Substitutions in a nanobody designed against Spiroplasma Prp

The target was the ribosomal processing cysteine protease Prp from Spiroplasma.

Target sequence: MIKINFIKTENKIKKVEITGHALQAESGKDLVCAAVTAISTGTLNAIDQIKEHSCNFTIDDGLIVIEVLNDDDILQIILQTMYYQLLTIYQQYQTYIQLKEVEQ

Starting nanobody, numbered sequentially along the chain: QVQLVESGGGVVQPGRSLRLSCAASGFTLGGSIMGWYRQAPGKQRELVARIFGFLGITNYADSVKGRFTISRDNSKNTMYLQMNSLKPEDTAVYYCAAGKIFAFHIKYTHWGQGTQVTVSS

A model of the two together, with the target as the first chain:
Amino acid sequence: MIKINFIKTENKIKKVEITGHALQAESGKDLVCAAVTAISTGTLNAIDQIKEHSCNFTIDDGLIVIEVLNDDDILQIILQTMYYQLLTIYQQYQTYIQLKEVEQ
Amino acid sequence: QVQLVESGGGVVQPGRSLRLSCAASGFTLGGSIMGWYRQAPGKQRELVARIFGFLGITNYADSVKGRFTISRDNSKNTMYLQMNSLKPEDTAVYYCAAGKIFAFHIKYTHWGQGTQVTVSS
């Protein structure tokens, strides 16, 4: 199960948390995990290039976290794009993905 | 042909420093996930330090935080491990590795042959 949380305050994305355990025995799970990983690491690089210093990034084995430090409309568009890309995968692979939006 | 070659190992007294180098040929390190692992006699190979080349994010084992620093020089296609305040427990064969992230797992596809670090008291 891949767990994806978009944490929002006043309808602005403030944090994205992604955790996953890839079980190596099932190739279908590996493909879904690979797709989520590609979207996530691609978004990290896009933020780093377009809105340098806007976020704090954590990346480790089975973990990706994006934490907003300096918000603006461009960063929100990037994060919303990430959300809809992940939503597209979620809608096709709901048994492998938990996608939540959490208002705080 | 992809190759990783470690250098800089040796015998040092406790409290001293060493700098390990890992030179890559046959591929560009800058986009890779790169790491230093170590293995002491009778123990499993363990992570020492890792750098995500595409972002520059680093991870360190708790036992080396504040003492060791991983870095890279993309113009030389080389990764480094600066080891300060060495302790006898740091004695091990040190390996560099290069890999990629796949399906949330870090998969090292290439390993060096290792360099011995001995901290004698």

All structures and changes in binding described here were predicted by computation, and none was measured in the laboratory.

The first variant carried F102N in CDR3, where the phenylalanine had rested against A34 in a target helix. With this substitution, binding was predicted to stay about the same, and the starting design remained the incumbent. N102 made no persistent contact, while contacts appeared elsewhere with target N45, D48 and T19. The ring's contact with A34 therefore seemed dispensable or easily offset.

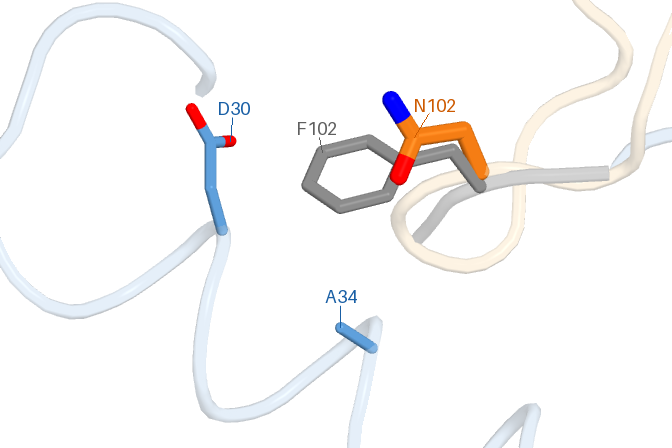
Binder F102N near target D30 and A34, with the old side chain in gray, the new one in orange and target residues in blue. Only one of the repeated predictions is pictured each time, with dashes for its possible hydrogen bonds; the discussion ignores those that don't recur across predictions.

F102Y added a hydroxyl to the same ring beside target A34. Predicted binding was on par with that of the incumbent, which was retained. Y102 only grazed target D30, again suggesting that this side chain contributed little.

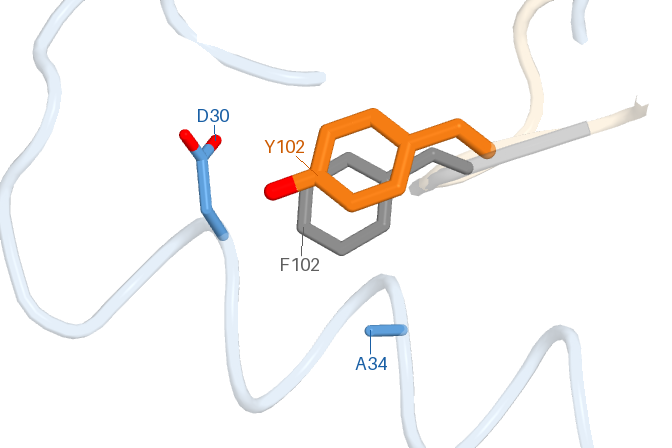
Binder F102Y with target D30 and A34.

A103L+H105G altered two CDR3 residues: A103 had touched target C33, and H105 had lain against target A22 and hydrogen-bonded to its backbone. The pair was expected to lower affinity and was discarded. The complex could not be modelled reliably, so contacts offered no explanation. Crowding by leucine and loosening of the loop by glycine were both possible.

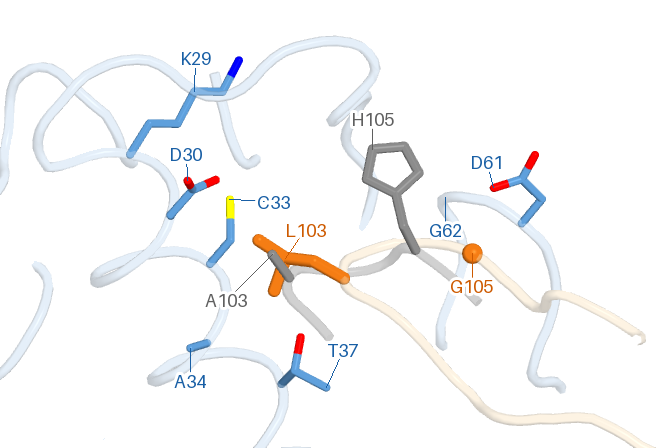
Binder A103L+H105G with target residues including C33, A34, T37 and D61.

I101F enlarged a CDR3 residue that had packed against target T37. The predicted consequence for complex formation was a gain, and the variant became the incumbent. F101 reached target T37 and T41 on the helix and I59 and I64 on the strands, probably filling the space between them better than isoleucine had. Nearby, a backbone hydrogen bond to target T37 passed from binder F104 to A103.

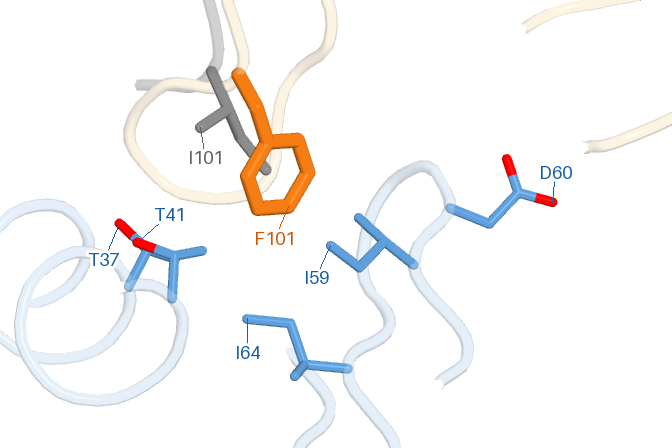
Binder I101F with target T37, T41, I59, D60 and I64.

F104L replaced a CDR3 ring surrounded by target I2, I18, T19, G20, C33, V36, T37, G62 and I64. With leucine introduced, binding was predicted to improve, and the substitution was carried forward. L104 confined its packing to target I2, I18 and I64, kept the main-chain hydrogen bond with G62 and recovered the bond to T37 from binder A103. Binder H105 also gained a hydrogen bond to target D61. Leucine may have fitted this aliphatic pocket with less strain, despite touching less of the target.

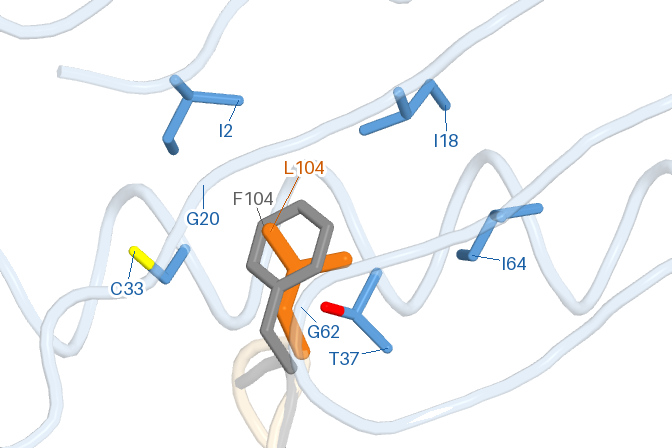
Binder F104L with target residues including I2, I18, T37, G62 and I64.

F54W enlarged a CDR2 ring that lay against target N45 in the incumbent. It was expected to leave affinity essentially intact and was not adopted. W54 rested on target T41 instead, suggesting that the helix surface had room for a larger ring but offered it no advantage.

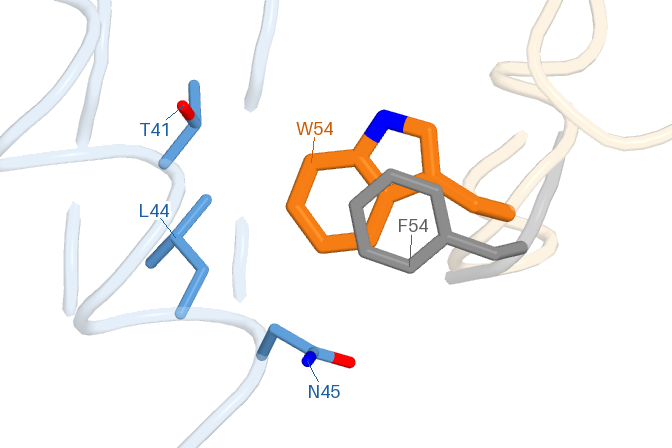
Binder F54W with target T41, L44 and N45.

L55V+I57V shortened two CDR2 side chains. Binder L55 had contacted target L44 and D48, and binder I57 had contacted target F57 and I59. The computed effect on binding was a gain, making this variant the incumbent. V55 retained only target L44, and V57 kept the same strand partners. Binder F54 now packed against target T41 and I59, although binder L104 lost target I2. The smaller side chains may have let CDR2 settle more closely, but neither substitution was tested alone.

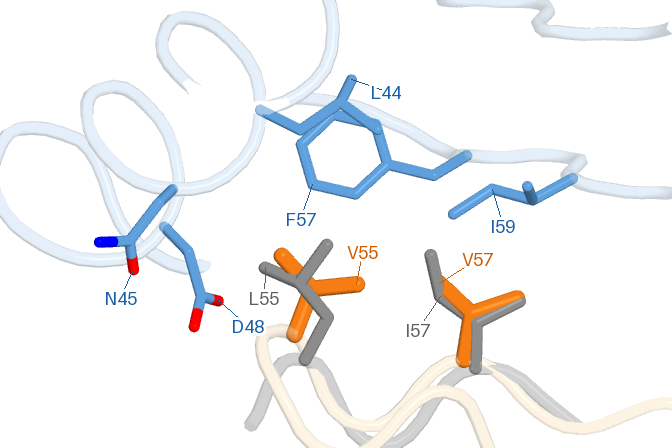
Binder L55V+I57V with target L44, N45, D48, F57 and I59.

F102I exchanged the ring on target A34 for a branched aliphatic side chain. After this change, binding was predicted to remain much the same, and the incumbent stood. I102 found no stable partner, consistent with the tolerance of asparagine and tyrosine at this position.

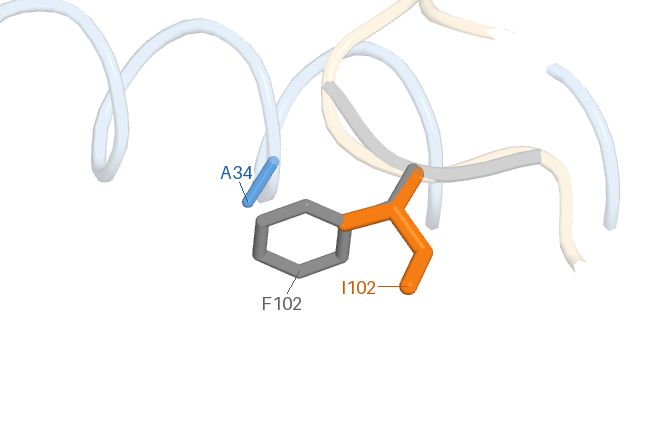
Binder F102I with target A34.

F102I+A103D+H105R combined that substitution with two charged residues in CDR3. In the incumbent, F102 had touched target A34, A103 had touched target C33 and A34, and H105 had hydrogen-bonded to target D61. Predicted binding was better than that of the incumbent, and all three substitutions were kept. I102 only brushed target T37. D103 contacted target C33 and hydrogen-bonded to the backbone of G28, R105 lay along target H21 and S27, and L104 regained target I2. Because F102I alone had been neutral, the gain probably involved D103, R105 or both, whose polar side chains suited this target loop. Neither formed a salt bridge with the target.

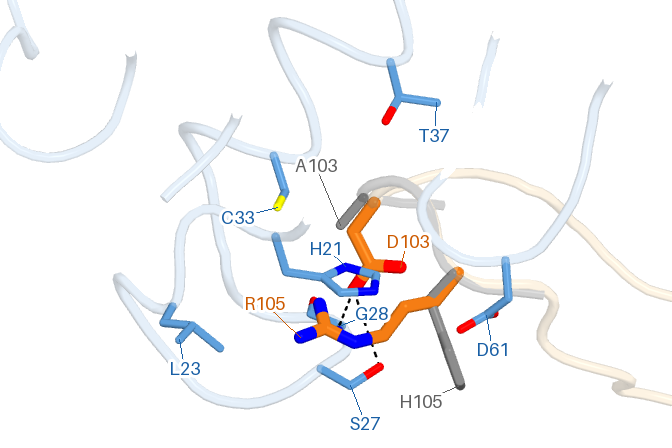
Binder A103D+H105R with target residues including H21, S27, G28, C33 and D61.

F52L+F54Y changed two CDR2 rings, both of which had packed against target I59, with F54 also reaching target T41. The pair was expected to reduce affinity and was rejected. L52 still contacted target I59, but Y54 left its former partners and merely skimmed target N45, while binder V55 picked up target D48. The added hydroxyl may have been poorly accommodated near I59, although the smaller residue at binder position 52 could also have been responsible.

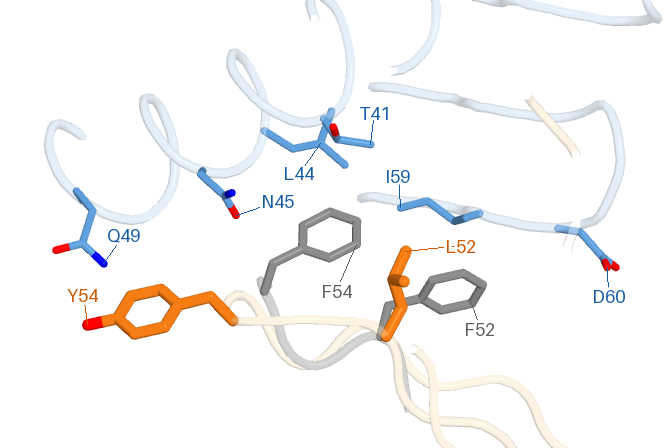
Binder F52L+F54Y with target residues including T41, N45 and I59.

F52Y+F54Y+L104Q added hydroxyls to both rings on target I59 and replaced the leucine lodged among target I2, I18 and I64. The modelled result was a loss of binding, and the incumbent was retained. Y52 contacted target T41 and I59, whereas Y54 had no lasting contact. Q104 preserved the backbone hydrogen bonds but packed only against target I64. Placing an amide in a hydrophobic pocket was a plausible cost, though it could not be separated from the CDR2 changes.

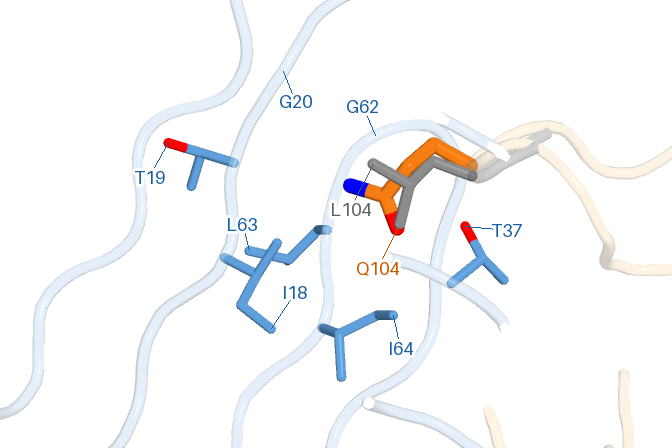
Binder L104Q with target residues including I18, T37, G62 and I64.

V55H put a larger, polar ring in place of the valine on target L44. With histidine introduced, binding was predicted to weaken, so valine was kept. H55 lay against target D48 and hydrogen-bonded to it through both backbone and side chain. However, the contact with target L44 disappeared, and binder F54 lost target T41 and I59. The new hydrogen bonds apparently did not repay the lost packing.

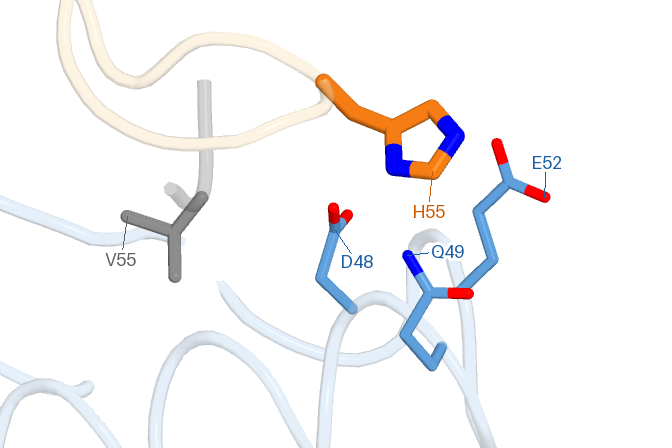
Binder V55H with target D48, Q49 and E52, with the previous binder superposed on the new pose.

V55P placed proline at the same site against target L44. Predicted binding was worse than that of the incumbent, and the variant was dropped. P55 still touched L44, so the contacts did not explain the loss. Proline's restricted backbone may have strained CDR2.

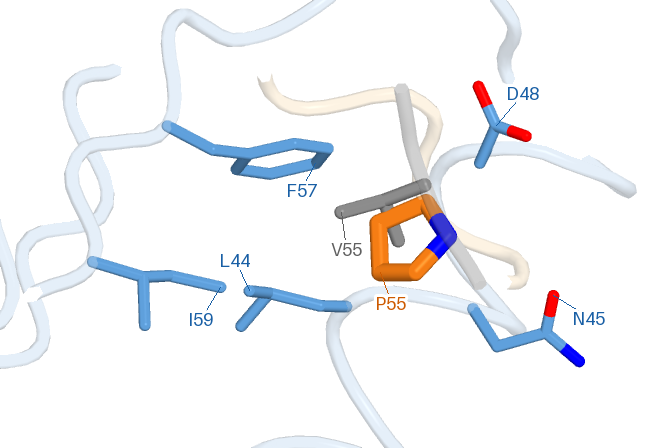
Binder V55P with target L44, N45, D48, F57 and I59.

V57M+L104V+I106L involved both binding loops. V57 had contacted target F57 and I59, L104 had occupied the isoleucine-lined pocket, and I106 had rested on target D60 and D61, with a backbone hydrogen bond to the latter. The combination was expected to lower affinity greatly and was discarded. No reliable binding arrangement emerged, leaving the cause unresolved. One possibility was that valine at position 104 was too short to fill the pocket.

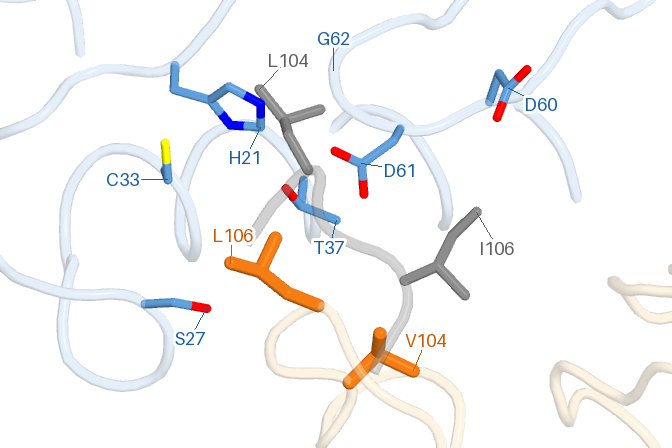
Binder L104V+I106L superposed on the earlier design's pose, with target residues including T37, D60, D61 and G62.

R50K+V57Y+N59L changed the CDR2 residues along a target strand. Binder R50 had formed a salt bridge with target D60, V57 had contacted target F57 and I59, and binder N59 had hydrogen-bonded to the backbone of target I59. The predicted consequence for complex formation was a loss, and none of the substitutions was kept. K50 preserved the salt bridge and Y57 added target T58 to its contacts, but L59 only grazed target D60. Leucine's inability to make the side-chain hydrogen bond was a likely contributor, although it was not isolated.

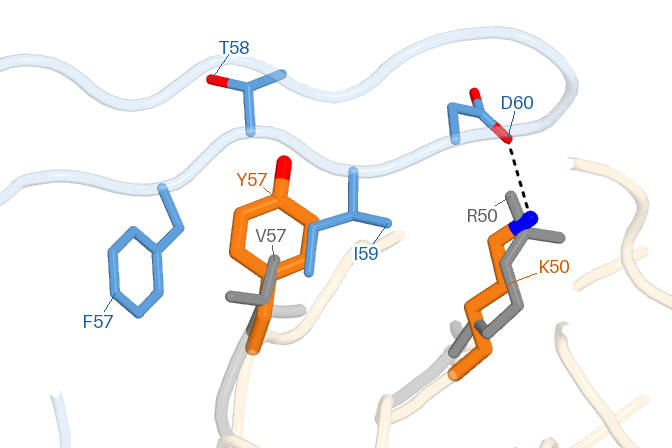
Binder R50K+V57Y with target F57, T58, I59 and D60.

F52V+F54V+R105K replaced the two rings that together covered target I59 and T41, and the arginine beside target H21 and S27. With these substitutions, binding was predicted to weaken, and the incumbent stood. V52 retained target I59, V54 made only glancing contact with target N45, and K105 shifted to target A22. Binder D103 lost target C33, while new contacts arose elsewhere with target D48 and T58. Reduced hydrophobic coverage by CDR2, rearrangement of CDR3, or both could have accounted for the result.

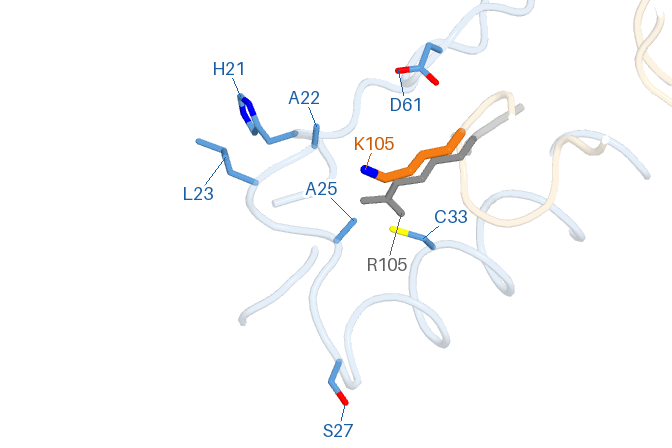
Binder R105K with target residues including H21, A22, S27 and C33.

The best design overall carried L55V+I57V+I101F+F102I+A103D+F104L+H105R. It was predicted to bind far better than the starting nanobody, and its interface was modelled with confidence.

Final sequence: QVQLVESGGGVVQPGRSLRLSCAASGFTLGGSIMGWYRQAPGKQRELVARIFGFVGVTNYADSVKGRFTISRDNSKNTMYLQMNSLKPEDTAVYYCAAGKFIDLRIKYTHWGQGTQVTVSS

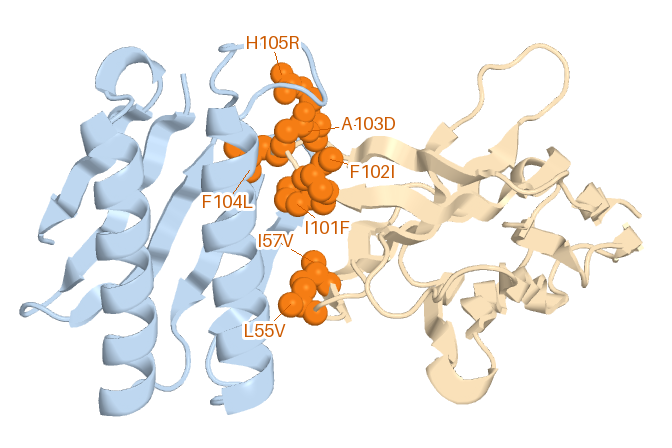
The whole final complex, with the target in pale blue, the binder in pale orange and side chains that differ from the start as orange spheres.

Taken together, the predictions favored hydrophobic side chains sized to fit between the target's helix and strands. The clearest evidence came from single substitutions in CDR3: phenylalanine at binder position 101 spanned target T37, T41, I59 and I64, and leucine at 104 sat against target I2, I18 and I64. In CDR2, the favored arrangement had F52 and F54 over target I59, with tryptophan tolerated at 54, and compact valines at 55 and 57 against target L44 and F57, respectively.

Polar contacts surrounded this core in the favored design. Binder R50 paired with target D60, binder N59 bonded to the backbone of target I59, and the backbones of binder L104 and I106 engaged target T37, G62 and D61. Binder D103 and R105, supported only in combination, reached the target loop containing H21, S27 and G28, whereas position 102 accepted varied side chains. The predictions disfavored histidine or proline at binder position 55. With less certainty, because the substitutions came in groups, they also argued against glutamine or valine at 104, tyrosine or valine at 54, leucine at 59, and A103L together with H105G.